The starting design is a 120-residue nanobody with no reliably modelled position on its target, an XRE family transcriptional regulator from Hyphomicrobiales. All structures and binding effects here are computed, not measured.

Target sequence: MTILESDDAIKVYKDRLSNLIDMRPSGTRQRLADALGKHRSFVTQMLSASYATPVPARHLPTIFSVCHFNAQERQSFLEAYRRAHPEKATDIPAGKSTRSINLLVHDLGDKRKNEKFDEALAEFARKMSALCGDDE

Starting nanobody: EVQLVESGGGLVQAGGSLRLSCAASGFTLSDYESTWYRQAPGKEREWVAAIDDDGETDYADSVKGRFTISRDNSKNTVYLQMNSLKPEDTAVYYCNVFADVDSNKDEQYWGQGTQVTVSS

Folding the sequences together gives this model.
Amino acid sequence: MTILESDDAIKVYKDRLSNLIDMRPSGTRQRLADALGKHRSFVTQMLSASYATPVPARHLPTIFSVCHFNAQERQSFLEAYRRAHPEKATDIPAGKSTRSINLLVHDLGDKRKNEKFDEALAEFARKMSALCGDDE
Amino acid sequence: EVQLVESGGGLVQAGGSLRLSCAASGFTLSDYESTWYRQAPGKEREWVAAIDDDGETDYADSVKGRFTISRDNSKNTVYLQMNSLKPEDTAVYYCNVFADVDSNKDEQYWGQGTQVTVSS
Repeated sequence: MTILESDDAIKVYKDRLSNLIDMRPSGTRQRLADALGKHRSFVTQMLSASYATPVPARHLPTIFSVCHFNAQERQSFLEAYRRAHPEKATDIPAGKSTRSINLLVHDLGDKRKNEKFDEALAEFARKMSALCGDDE
Repeated sequence: EVQLVESGGGLVQAGGSLRLSCAASGFTLSDYESTWYRQAPGKEREWVAAIDDDGETDYADSVKGRFTISRDNSKNTVYLQMNSLKPEDTAVYYCNVFADVDSNKDEQYWGQGTQVTVSS
């Protein structure tokens, strides 16, 4: 009889998550840390298969969004996550409703400058959503 | 130098309570997630509880409702309040932090462990 079956399931989903994120461009772990409002070490710790602390379900939407997981990648990860943390799988946000707004912004004349502007605006929107949405 | 020192272990009868402490030095504990693990004789190390830098907590199903993790930032110390103790809780308890204090590489830090023994 194996007493490590939950640890094996944790390793499966954390390895899968780490592999999916590492398929992204260099710097993705830092961008994820910034989006979560955490130190870089939080992301490394979260992805380490030797660290048994569960990935908090509340962070999964941000992970999927920032790391640009497609539907198949999200489903593959969630299958493994649910096996390791069945109680937490019911806590995964169904997805808060999202909406788009269209903003006319000046072209800054440089792709890097435009990208930095877009990142800053996205960060501001995330912070405002958290601030305005924490009424429960 | 980074150090984690656990204390507060001991012998207690079933149904009793203990409070474990993990005092950190060399870094600011509240910048990182702190975790308690335990290891019973002949068993693999088991995750018990965690408290993140925002103060959000999480617990293993086996201890949920009986154990409470907390942190006192002024003392740079994380605690594990253990109530309604059972013989199955007998183990060496370790605190653990994943931090990047001295480099660009993340480091896992462990305390020496503190023994908790619950007699029936």

Residues are numbered sequentially along each chain, not by an antibody scheme, and belong to the nanobody unless marked as the target's. Each mutant is built from and compared with the reference, the best design so far.

What does D31Q, in the CDR1 loop, do to affinity?

Result: Predicted affinity stays about the same. Replacing the acid with an amide leaves the nanobody's placement uncertain, and the start remains the reference.

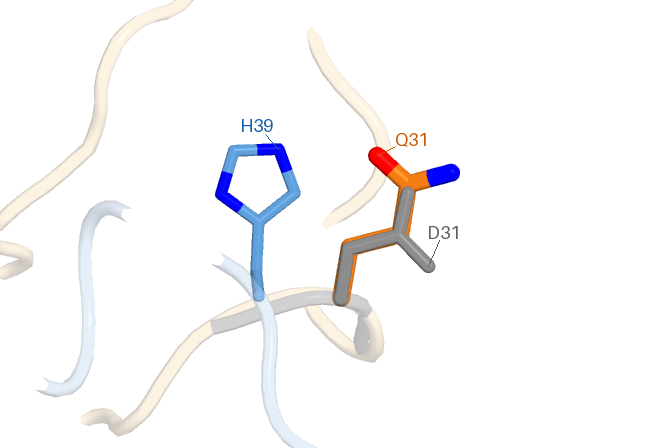
D31Q beside target H39, with the old side chain gray, the new one orange and the target blue. The close-ups each come from a single predicted structure, whose polar contacts are dashed; the text counts only contacts that most of the models share.

Is the binder improved by Y32D and T35L in CDR1, with E56Q in CDR2?

Result: It appears not; predicted binding worsens. Neither design docks convincingly, so contacts cannot say why.

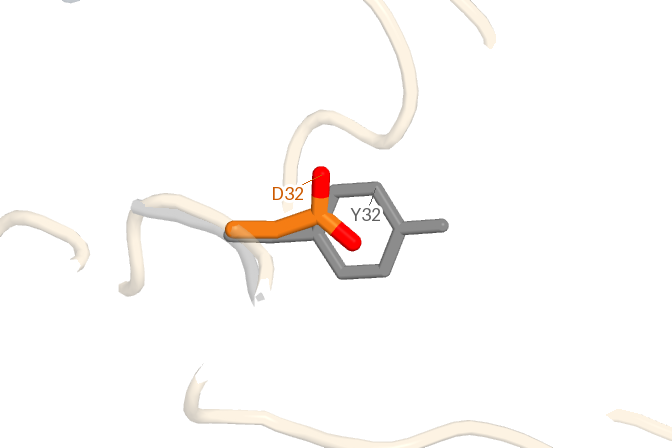
Y32D, with the old binder overlaid on the new pose and no target residue near enough to draw.

Would D53I in CDR2, with A99V and D106S in CDR3, be expected to raise or lower binding?

Result: Lower it, most likely. Two acids disappear, but there is still no dependable interface to interpret.

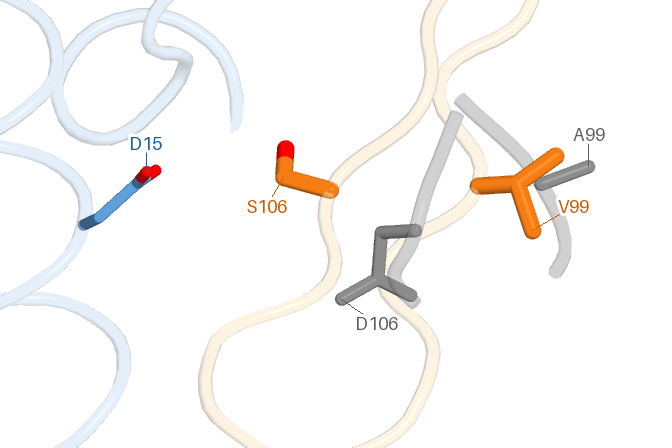
D106S and A99V with target D15, the old binder overlaid on the new pose.

What happens to affinity with E33N in CDR1 and D100E and N104Y in CDR3?

Result: It is predicted to fall. The binding mode remains unresolved, as does the cause.

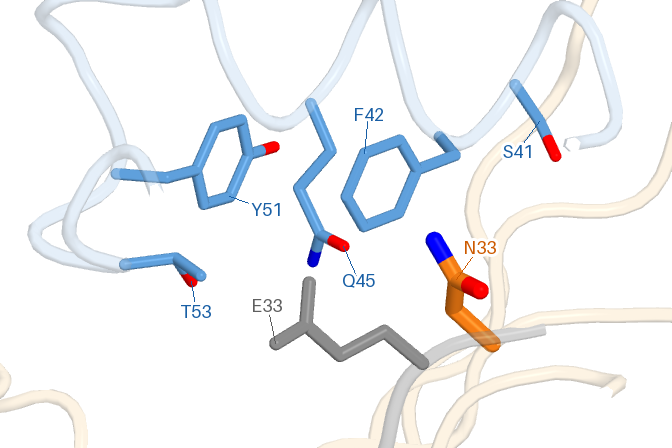
E33N with target S41, F42, Q45, Y51 and T53.

Do D31T in CDR1 and F98N and D100L in CDR3 improve the binder?

Result: Apparently not; computed binding weakens. An aromatic ring and two charges go, with no trustworthy pose to show which matters.

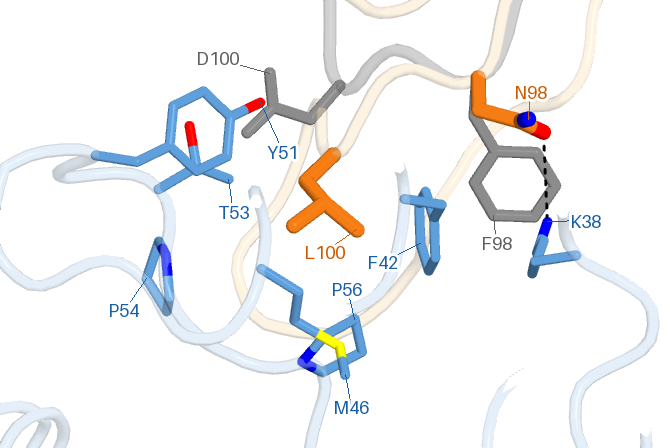
D100L and F98N with target F42, M46 and Y51, the old binder overlaid on the new pose.

Should E33W, E56Y and A99V, one in each CDR, raise or lower binding?

Result: Raise it greatly, the predictions say. The nanobody now has a well-defined pose. W33 nestles among target F42, Q45, M46, T53 and P56, Y56 lies against target R58, and V99 grazes target S41. A largely nonpolar patch plausibly suits tryptophan better than glutamate, though this mutant cannot separate the three mutations. All enter the new reference.

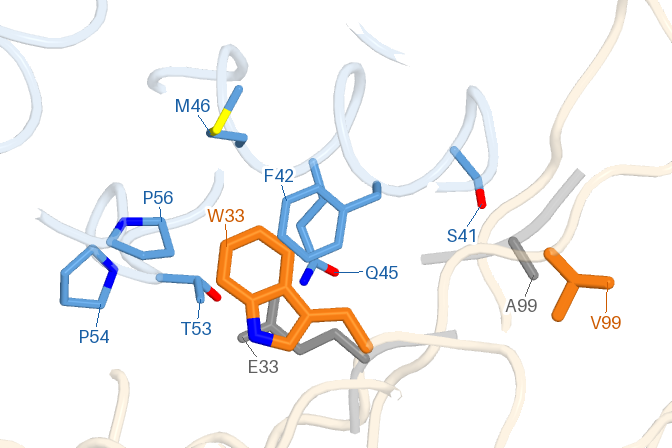
E33W and A99V with target S41, F42, Q45, M46, T53 and P56.

What do Y32F and W33V in CDR1, with D53E in CDR2, do to affinity?

Result: They lower predicted affinity sharply. In the reference, Y32 leans on target H39, W33 covers the patch around target F42, and D53 forms a salt bridge with target K38. The mutant has no settled pose. Shrinking W33 is a reasonable suspect, but it is not isolated here.

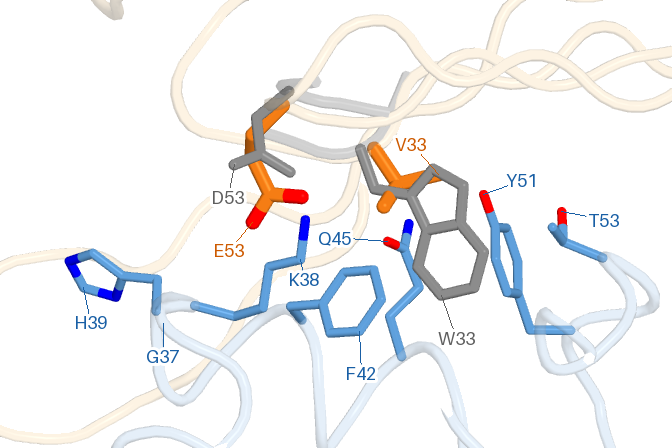
W33V and D53E with target K38, H39, F42 and Q45.

Is the binder improved by D52E in CDR2?

Result: It appears so, with a large predicted gain. E52 keeps the aspartate's salt bridges to target K38 and R58, and also meets target F42 and hydrogen-bonds to target H59. Its extra methylene may seat the charge more comfortably. Elsewhere, T35 and Y37 gain contacts with target T53 and D54 pairs with target R58, while T35 loses a hydrogen bond to target Q45 and K64 a salt bridge to target E87. This becomes the reference.

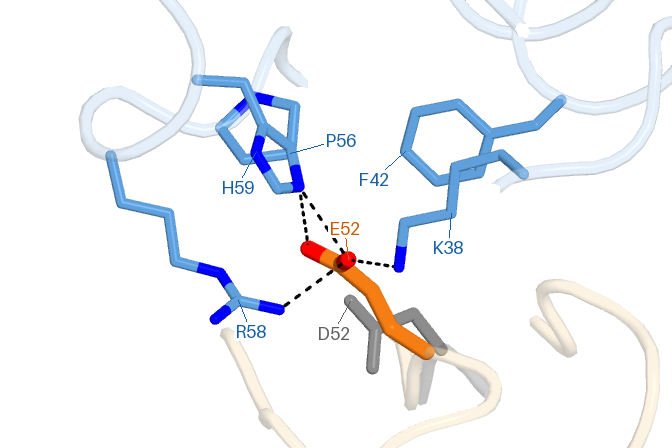
D52E with target K38, F42, R58 and H59.

Would D54S in CDR2, with D102Q and D106P in CDR3, be expected to raise or lower binding?

Result: Lower it, most likely. S54 gives up the salt bridge to target R58, and Q102 loses a glancing contact with target R40. P106 still rests against the target, but without the aspartate's salt bridge to target R40 or hydrogen bond to target T44. Backbone hydrogen bonds from S103 and K105 to target R40 also go. Removing acids beside arginines probably contributes.

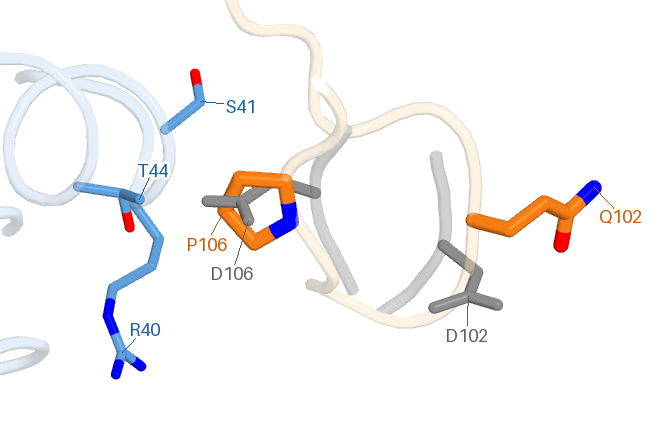
D106P and D102Q with target R40, S41 and T44.

What does W33N alone, in CDR1, do to affinity?

Result: Predicted affinity drops steeply. Of tryptophan's partners, asparagine retains only target F42, and other nanobody contacts with target R40, S41 and T53 slip away. A small polar side chain seems unable to replace the broad ring.

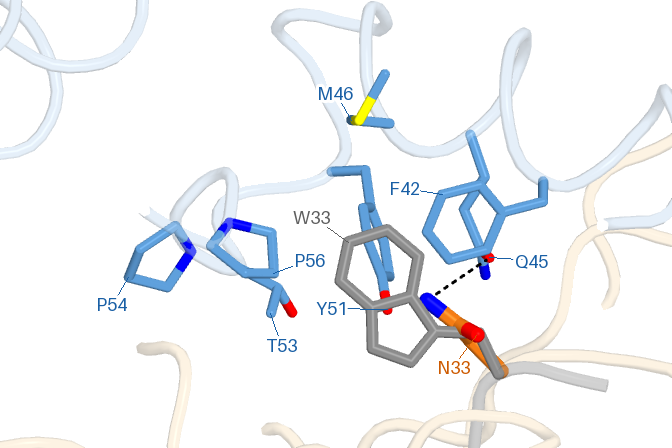
W33N with target F42, Q45, M46, T53 and P56.

Is the binder improved by D31E in CDR1, with S103P and N104S in CDR3?

Result: It appears so; predicted binding strengthens. Where D31 only brushes target H39, the longer E31 makes a hydrogen bond, and the backbone of W33 gains one to target Q45. Meanwhile, position 103 loses its backbone hydrogen bond to target R40, and 104 its faint contact there. The gains may outweigh those losses, though no single mutation can be credited. All three join the reference.

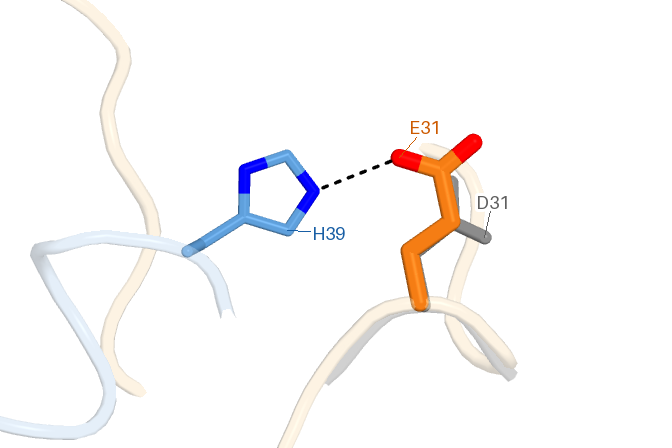
D31E beside target H39.

Would E52K in CDR2 be expected to raise or lower binding?

Result: Lower it, most likely by a lot. The glutamate's bridges to target K38 and R58 are gone and the whole pose becomes uncertain, probably because lysine brings a positive charge to an already positive site.

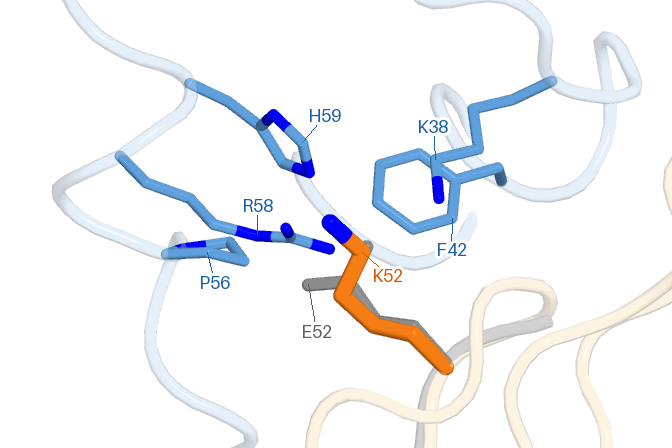
E52K overlaid on the reference's pose, with target K38, F42, R58 and H59.

How does affinity respond to Y32W, E52Y and F98L, one in each CDR?

Result: It is predicted to fall heavily. The pose shifts, and position 32 moves from target H39 to target F42. Y52 trades the salt bridges for contacts with target T53, P54 and P56. L98 keeps target Q45 and Y51 and picks up target F42, but lacks phenylalanine's contacts with target S41 and T44. The lost charge pairing may matter, although the three effects are entangled.

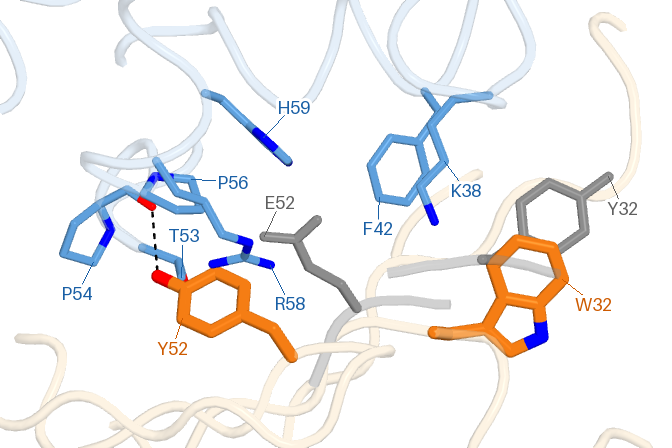
E52Y and Y32W with target K38, F42, T53, P56 and R58.

Does D58S in CDR2 improve the binder?

Result: It appears not; modelled binding worsens. D58 forms a salt bridge with target K88, whereas serine finds no lasting partner, suggesting that this charge pair is useful.

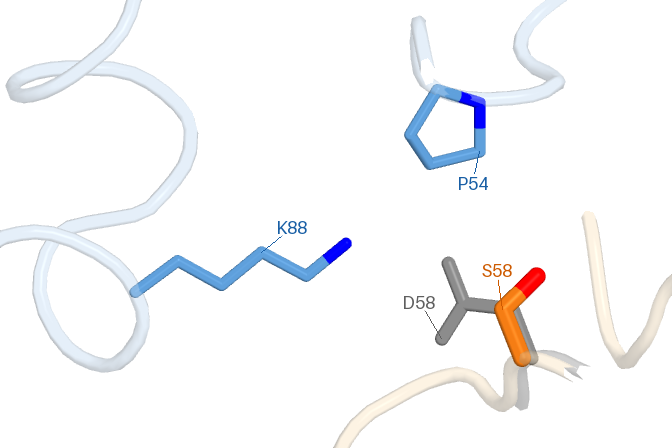
D58S with target P54 and K88.

Would E52Y on its own be expected to raise or lower binding?

Result: Lower it considerably, in all likelihood. Tyrosine again lies against target T53 and P56 and hydrogen-bonds to the backbone of target P54, while Y37 loses its hydrogen bonds to target T53. The new contacts apparently cannot repay the loss of glutamate's links to target K38, R58 and H59.

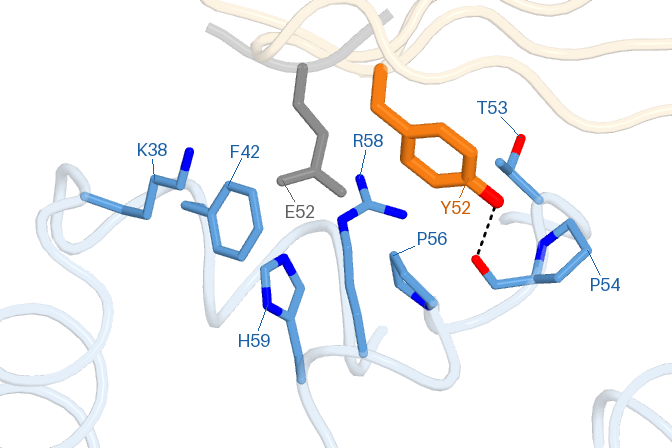
E52Y with target K38, T53, P54, P56, R58 and H59.

What do E52D, D53T and Y56H, all in CDR2, do to affinity?

Result: They reduce predicted affinity greatly. D52 keeps the glutamate's partners and H56 still meets target R58. T53 replaces a salt bridge to target K38 with a hydrogen bond, and W33 loses its backbone bond to target Q45. These modest changes only partly explain the drop, though it agrees with the earlier preference for glutamate at 52.

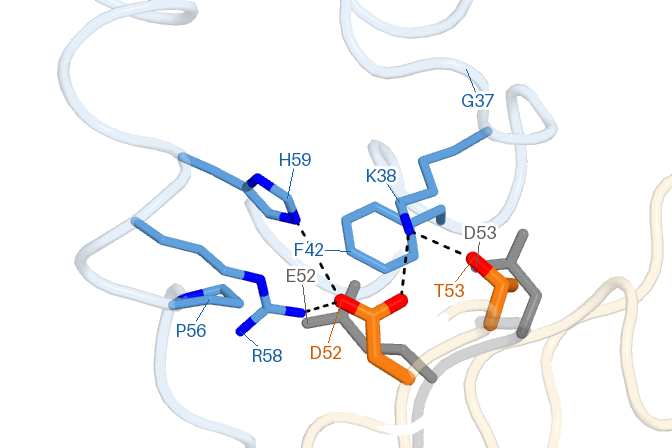
E52D and D53T with target K38, F42, R58 and H59.

Is the binder improved by E52I in CDR2?

Result: It appears not; predicted binding is far weaker. Isoleucine can neither pair with target K38 and R58 nor hydrogen-bond to target H59 through its side chain, which may be why the nanobody no longer settles into a clear position.

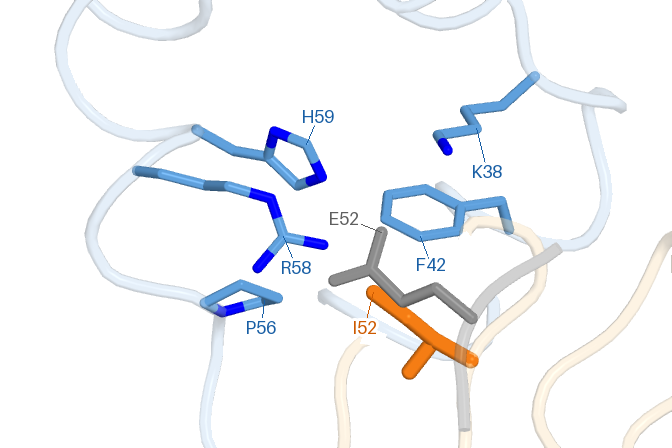
E52I with target K38, F42, R58 and H59.

The best design overall carries D31E, E33W, D52E, E56Y, A99V, S103P and N104S. It is predicted to bind far better than the start, through a confidently modelled interface.

Final nanobody: EVQLVESGGGLVQAGGSLRLSCAASGFTLSEYWSTWYRQAPGKEREWVAAIEDDGYTDYADSVKGRFTISRDNSKNTVYLQMNSLKPEDTAVYYCNVFVDVDPSKDEQYWGQGTQVTVSS

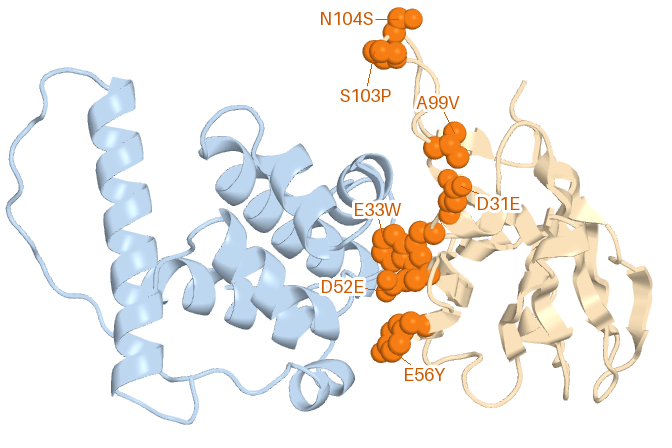
The final complex, with the target pale blue, the nanobody pale orange and side chains that differ from the start as orange spheres.

For this target, the predictions favor aromatic packing flanked by acids. Position 33 wants a large ring, here tryptophan, over target F42, Q45, M46, T53 and P56. Position 52 wants glutamate beside target K38, R58 and H59, where both charge and length seem to count. An acid at 58, facing target K88, also helps.

Other preferences rest on modelled contacts and combined mutations, so they are less certain. Acids at 53 and 54 pair with target K38 and R58 respectively, and Y56 lies along that arginine. E31, Y32 and D100 gather around target H39, F98 covers target S41, T44, Q45 and Y51, and framework residues Y37, W47 and W110 hold the target loop from Y51 to P54.

The predictions argue against shrinking W33, putting a shorter, positive, aliphatic or aromatic side chain at 52, or neutralizing the acids that face the target's lysines and arginines.